The target was a DUF4019 domain-containing protein from Gammaproteobacteria, and the binder was a nanobody (VHH).

Target sequence: MKWVTVFLMSICSTLVYADSLLETSTEWLKLLDARAYRDGWNAAAPLLQSQVTEYEWATSVQAVRNPLGTLTARHLIKSTDHHELAAAPDGQYRILTFNSSFENKATATETVVLSKVNGQWLPAGYFVK

Starting nanobody: QVQLVESVGGLVQPGDSLRLSCAASGPTFSEFNSAWFRQVPGKEREFVSHINFVGITDYADSVEGRFTISRDSAKRTVYLQMNTLAPEDTAAYYCAAGSLLVGNIGSESSYQSWGQGTLVTVSS

Structure prediction before any mutation:
Amino acid sequence: MKWVTVFLMSICSTLVYADSLLETSTEWLKLLDARAYRDGWNAAAPLLQSQVTEYEWATSVQAVRNPLGTLTARHLIKSTDHHELAAAPDGQYRILTFNSSFENKATATETVVLSKVNGQWLPAGYFVK
Amino acid sequence: QVQLVESVGGLVQPGDSLRLSCAASGPTFSEFNSAWFRQVPGKEREFVSHINFVGITDYADSVEGRFTISRDSAKRTVYLQMNTLAPEDTAAYYCAAGSLLVGNIGSESSYQSWGQGTLVTVSS
Repeated sequence: MKWVTVFLMSICSTLVYADSLLETSTEWLKLLDARAYRDGWNAAAPLLQSQVTEYEWATSVQAVRNPLGTLTARHLIKSTDHHELAAAPDGQYRILTFNSSFENKATATETVVLSKVNGQWLPAGYFVK
Repeated sequence: QVQLVESVGGLVQPGDSLRLSCAASGPTFSEFNSAWFRQVPGKEREFVSHINFVGITDYADSVEGRFTISRDSAKRTVYLQMNTLAPEDTAAYYCAAGSLLVGNIGSESSYQSWGQGTLVTVSS
């Protein structure tokens, strides 16, 4: 007359979640790390592509990244939602902030802006501090 | 050709507040990233604050907690609220604007449009 209660519900209710935002940002940043700046432009959101040509983008990213030297570390520290209508078109935006280190800059903050386009998150900006 | 015009600065006492504004004009509103820089006579121009096109703000360590950058997109105007002013804040203040391009936000080369500057003097 006895039956054993299953204890599996003490509940590792940890959702296994693939962070598509982090994956998207990291894959895009790898293109910049490899100096594949044209591929970075081609993978970017229409918002970024409408503001600059592929050549202007590559020239600008090179000017930012060349003085830094090679990446030595990168860690995501913040991810935030934004629906602000400031100077940007209406839409959904996510901001990923990284603490990063480079050969010639031991402490840097990298910011990747993502824009949602047709259900997909695409890169729309890159800033270093 | 975006044109930037700062408000008139001023002479204030230590501990006072002052708000600067930077109005943008021109054929398009394509300048999405805005910043303030300042220059103390005899020193290099230095970064003060930045606001990106989605409203994320950044500050130089020397002003964080005292200064606030904000934007009114309807007025095409960026503001710098400066609280608890000290004599070391005496400088010419410049607003700057840049596109969505990648940039080092602390670098002058990231900004394509500049105001003519406005003097803020905090008496000692």

The site on the target combined helical residues between L47 and V64, a loop at A86–P89, and strands carrying Y93, I95, V113 and A124–K129. Numbering is sequential along each chain, not an antibody scheme, and residues are the binder's unless marked as the target's.

At the start, CDR1 lay against target Q51, A87 and F127, and CDR2 covered target Y93, I95 and V113. CDR3 formed backbone hydrogen bonds with target Y126 and V128. All structures and binding changes were computed, not measured experimentally.

## Mutant 1: F53W and V102L

F53W with V102L was predicted to impair binding. F53 in CDR2 had rested on target A88 and V113, and V102 in CDR3 on target W57, V61 and Y126. Both replacements added bulk and may have crowded these spots, but the mutant could not be placed reliably enough to tell.

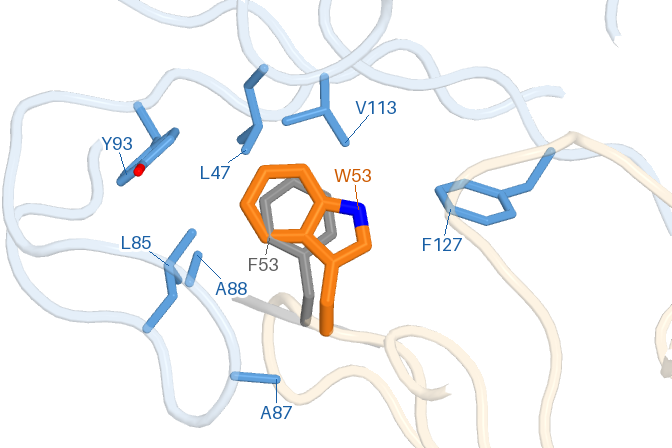
F53W near target A88, V113 and F127, with the old side chain gray, the new one orange and target residues blue. Each close-up shows one of several predicted models, with close polar atoms joined by dashes; the description keeps to bonds found in a majority of the models.

## Mutant 2: I56S and S99N

With I56S and S99N, the modelled interface improved, and this mutant became the running best. The small, polar S56 touched target I95, as isoleucine had. Neither serine nor asparagine at CDR3 position 99 held a consistent target contact in these models, so the contacts at these positions did not explain the gain.

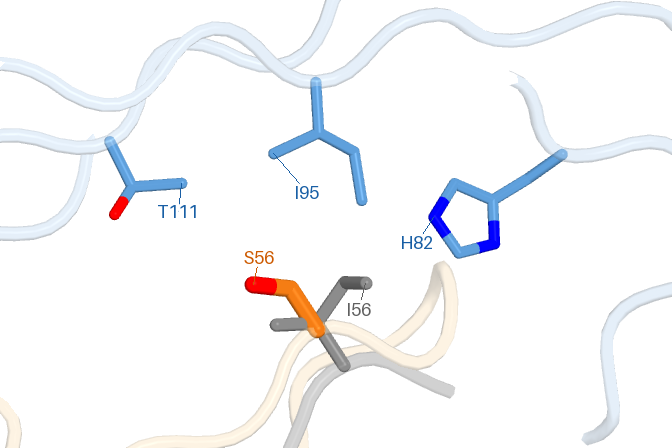
I56S beside target H82, I95 and T111.

## Mutant 3: V54Q and G103V

Predicted binding was far weaker after V54Q and G103V. In the running best, V54 sat among target L85, Y93, I95 and V113, with a backbone hydrogen bond to target H82. G103 paired with the backbone of target Y126 and V128. No reliable pose emerged; a long polar residue may have suited the hydrophobic patch poorly, or a branched one may have disturbed the pairing.

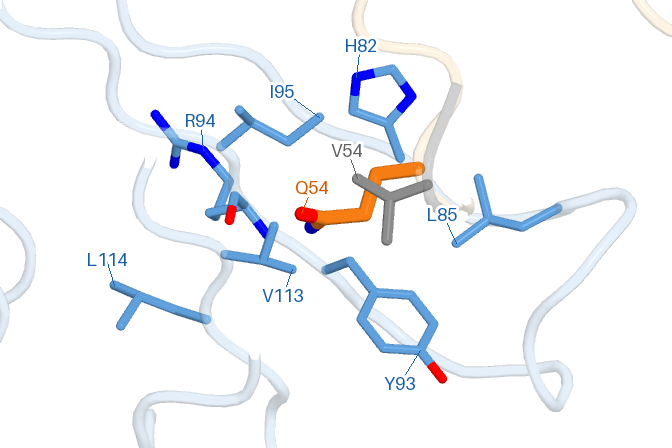
V54Q laid onto the earlier pose, near target H82, Y93 and I95.

## Mutant 4: F32I and S56I

The mutant carrying F32I and the reversion S56I was expected to be a weaker binder. The F32 ring in CDR1 had lain against target Q51 and A87, whereas I32 only grazed target Q51. Position 56 touched target I95 either way. Lost ring packing was a plausible cause, though the reversion could also have contributed.

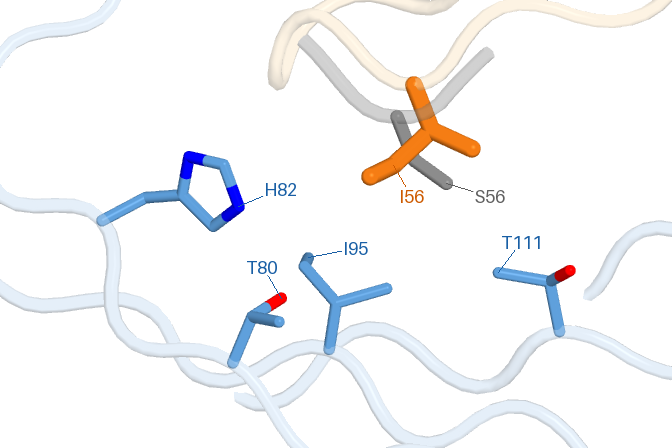
S56I near target H82, I95 and T111.

## Mutant 5: F32I and V54Y

Combining F32I with V54Y made the modelled interface deteriorate sharply. I32 scarcely reached target A87, and Y54 met target I95 and T111 but gave up valine's other contacts. F53 gained contacts with target L85 and A86, while S56, Y59 and L101 lost theirs with target I95, K129 and Q51, respectively. The larger setback than in mutant 4 suggested that tyrosine was too bulky here.

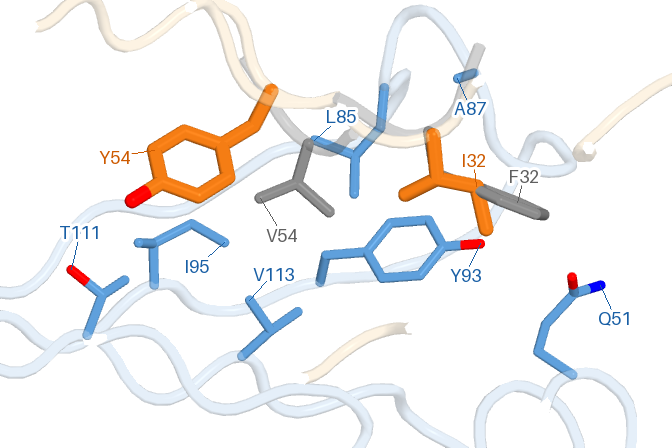
V54Y and F32I with target Q51, A87, I95 and T111.

## Mutant 6: E31H and V54F

E31H and V54F were predicted to impair binding severely. E31 had only brushed target A87, while V54 had been surrounded by hydrophobic target side chains. The new contacts could not be established, but the result again fitted a shortage of room for a ring at position 54.

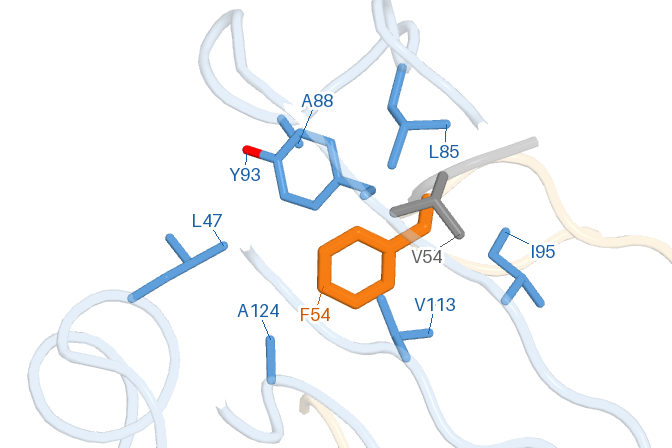
V54F among target L85, Y93, I95 and V113.

## Mutant 7: V102L and N104L

Predicted binding was weaker with V102L and N104L. L102 kept target Y126 but lost the helical target residues W57 and V61, and position 104 stayed marginal. In CDR2, V54 parted from target H82 and Y93, and S56 from target I95. The longer leucine at 102 may have fitted the helix poorly and shifted the nanobody.

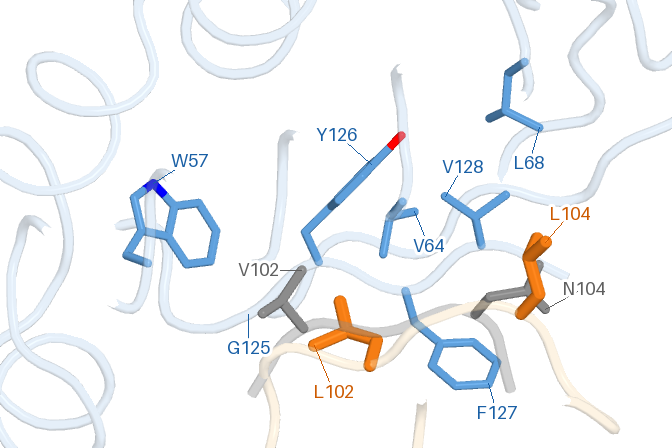
V102L and N104L near target W57, V64, Y126 and V128.

## Mutant 8: L100I and L101I

L100I and L101I left predicted binding essentially unchanged and were not kept. Position 100 still only skimmed target F127. I101 exchanged target L47 for target V52, retaining target L48 and Q51 and the backbone bond to target Y126. One aliphatic shape apparently served about as well as the other.

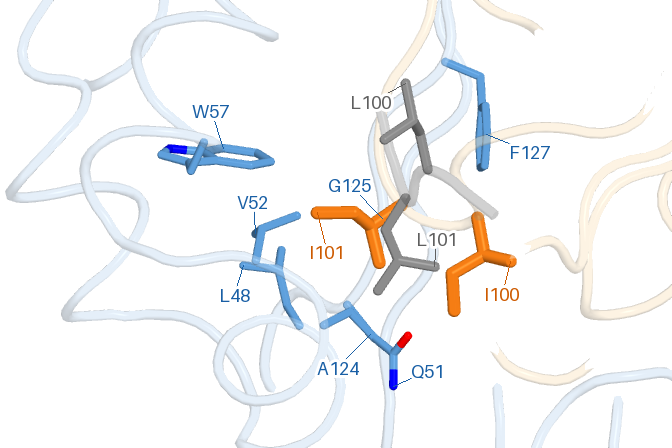
L101I and L100I with target L48, Q51, V52 and F127.

## Mutant 9: V54P

V54P alone was expected to give a weaker binder. Proline still touched target L85, I95 and V113, but lost target Y93 and the backbone hydrogen bond to target H82. F53 also left target F127. Proline has no amide hydrogen and restricts the backbone, so it may have distorted CDR2 despite being compact and nonpolar.

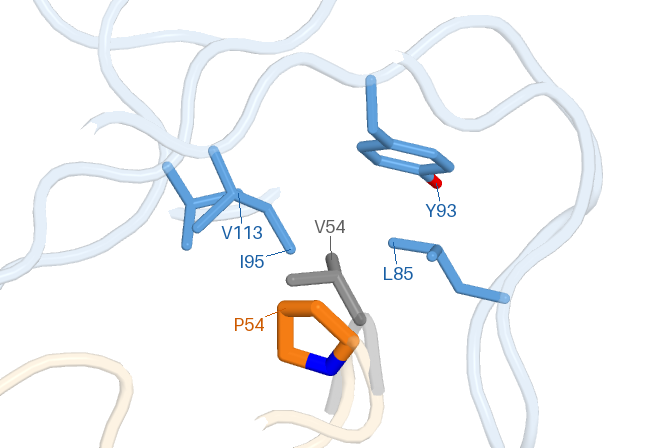
V54P among target L85, Y93, I95 and V113.

## Mutant 10: F53V and G103I

After F53V and G103I, predicted binding was much weaker. In the running best, F53 spanned target L47, A88, V113 and F127, a reach that valine probably lacked. Isoleucine, like valine earlier, put a β-branched side chain at the backbone-pairing position 103. Without a trustworthy pose, either explanation remained possible.

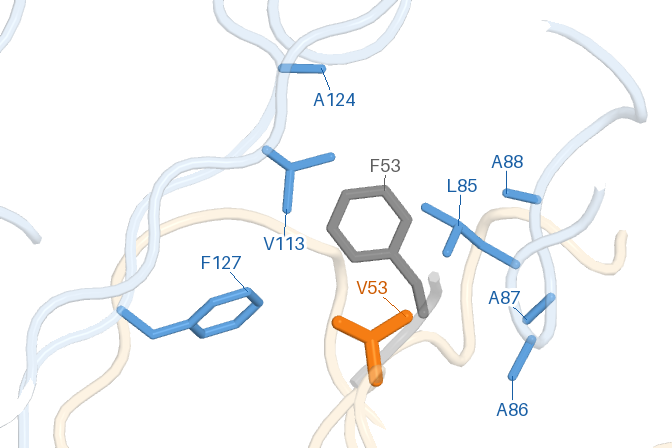
F53V near target A88, V113 and F127.

## Mutant 11: S56P and I105P

The modelled interface deteriorated with S56P and I105P. P56 no longer held target I95. P105 kept target K129 but lost target F127 and the backbone bond to target V128, consistent with proline's inability to donate a hydrogen bond. Y59 lost its bond to target K129, and V102 left target Y126. New packing by F29 and F53 evidently did not compensate.

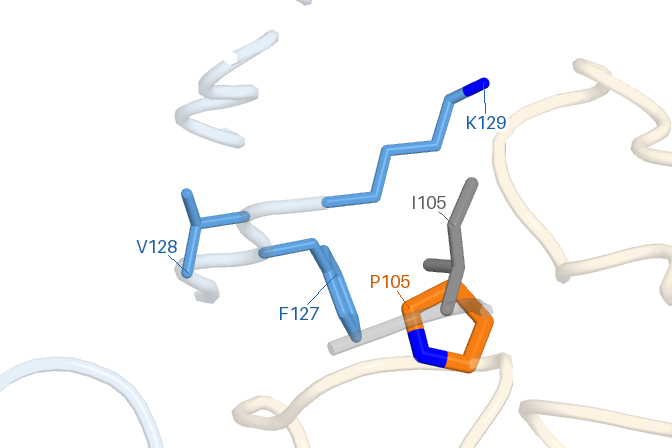
I105P beside target F127, V128 and K129.

## Mutant 12: V54T and G55V

V54T with G55V was predicted to impair binding. Threonine resembles valine in shape but carries a hydroxyl, and it retained only target I95, suggesting that the patch disfavored polarity. V55 lost glycine's faint contact with target H82 and may have strained the loop. S56, Y59 and I105 also lost contacts, while CDR1 gained packing on target A87–P89.

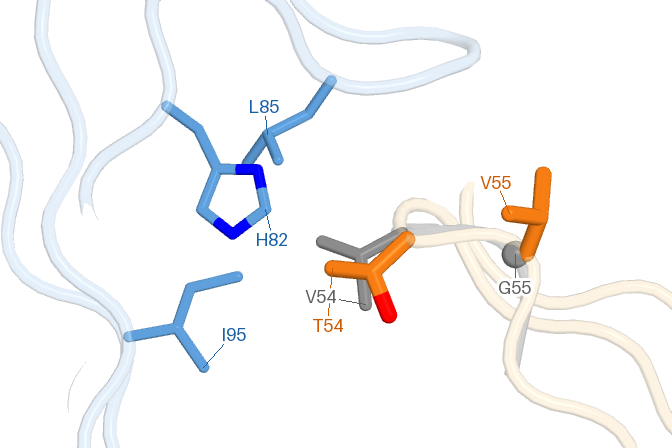
V54T and G55V near target H82, L85 and I95, with the old binder laid onto the new pose.

## Mutant 13: F53L and L100G

The F53L and L100G mutant was expected to be a far weaker binder. Its position on the target was uncertain. Leucine may have failed to replace the broad aromatic surface of F53. L100 had hardly touched target F127, but glycine there could have loosened CDR3.

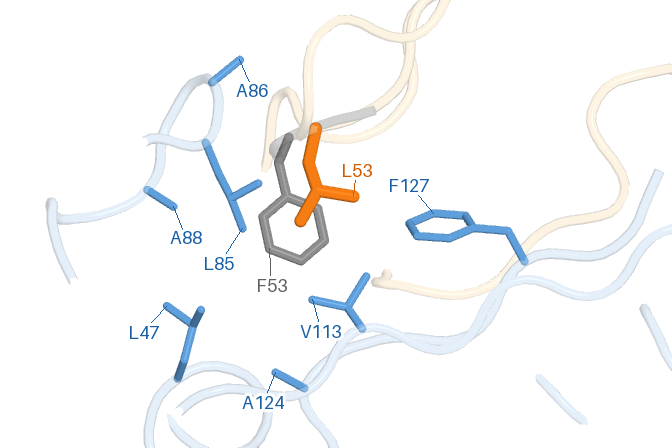
F53L near target L47, A88, V113 and F127.

## Mutant 14: L101F

L101F alone was predicted to improve binding and joined the running best. F101 kept the backbone bond to target Y126 and covered target L47, L48, Q51 and V52 together, which neither leucine nor isoleucine had done. V102 gained target S60, although F32 lost target Q51 and F53 lost target F127. The larger ring probably filled this mostly hydrophobic surface more completely.

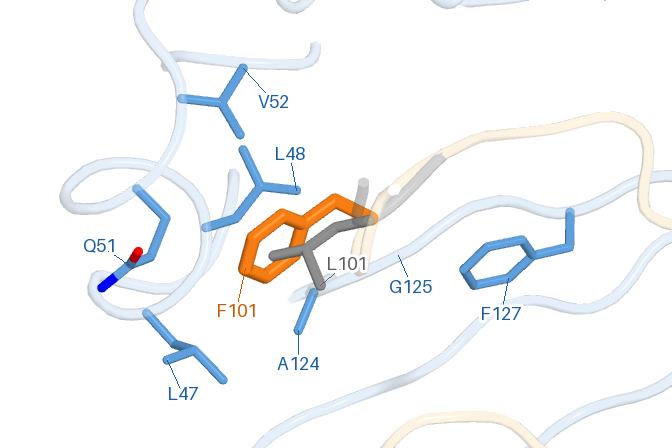
L101F against target L47, L48, Q51 and V52.

## Mutant 15: V54A and G103A

With V54A and G103A, predicted binding was stronger, and both were carried forward. In the preceding running best, V54 had contacted target H82, Y93 and I95; A54 lay on target Y93 and V113. A103 preserved the backbone bonds to target Y126 and V128. N52 and F53 both gained target F127, and F53 exchanged target L47 for target A124.

A lone methyl group seemed to fit where larger replacements had not, perhaps letting CDR2 settle closer to the strands. Neither replacement was tested alone.

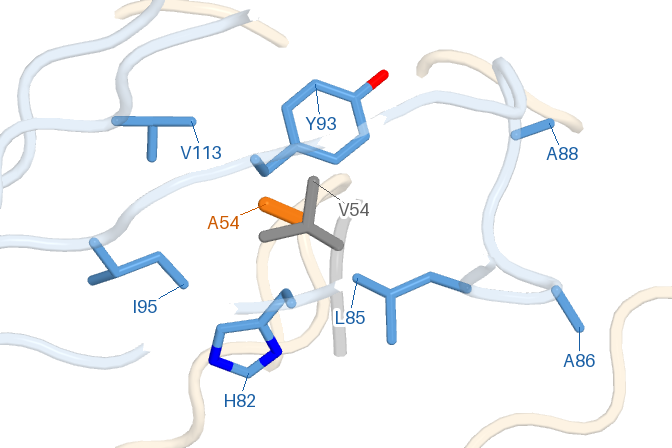
V54A near target H82, Y93, I95 and V113.

## Mutant 16: N52R and N104S

N52R and N104S were predicted to impair binding greatly. N52 had rested on target F127, while N104 only brushed target V64 and V128. No dependable pose was obtained, but a long, charged arginine inside the packed interface seemed the likelier problem.

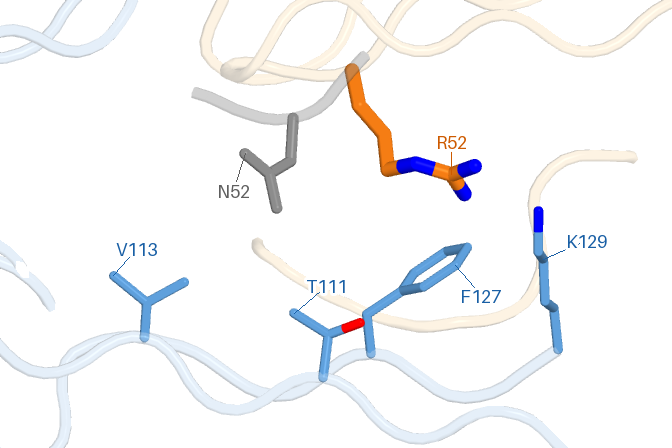
N52R near target V113, F127 and K129.

## The resulting design

Mutant 15 was the best overall, carrying V54A, I56S, S99N, L101F and G103A. Its predicted binding was far stronger than that of the starting nanobody, and its interface was modelled with confidence. In this model, N99 also formed a hydrogen bond with target S60.

Final nanobody: QVQLVESVGGLVQPGDSLRLSCAASGPTFSEFNSAWFRQVPGKEREFVSHINFAGSTDYADSVEGRFTISRDSAKRTVYLQMNTLAPEDTAAYYCAAGNLFVANIGSESSYQSWGQGTLVTVSS

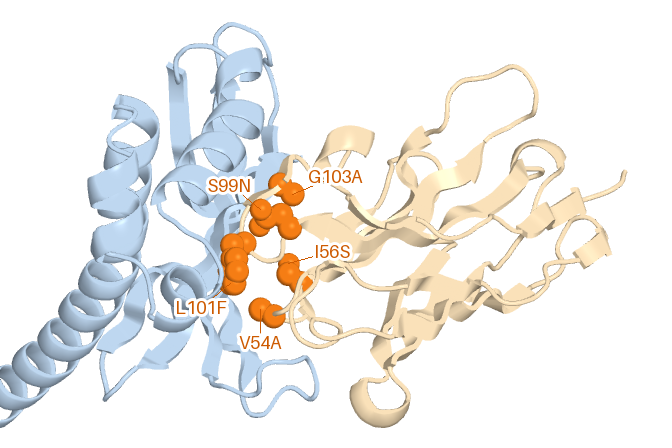
The final complex, with the target pale blue, the binder pale orange and side chains differing from the start as orange spheres.

## What the predictions favored

The predictions favored a CDR3 whose backbone, at positions 101, 103 and 105, paired with target Y126 and V128. Around that pairing, they favored an aromatic ring at 101 against target L47, L48, Q51 and V52, a compact valine at 102 against target W57 and V61, a small residue at 103, and isoleucine at 105 over target F127. In CDR2, they favored phenylalanine at 53 and a small nonpolar residue at 54 over target Y93 and V113, flanked by the short polar N52 and S56.

Predicted binding suffered in mutants with aromatic, polar or proline residues at 54, β-branched residues at 103, leucine at 102, proline at 56 and 105, arginine at 52, or replacements of F32 or F53. Only L101F and V54P were tested singly, so the other preferences were inferred from paired replacements.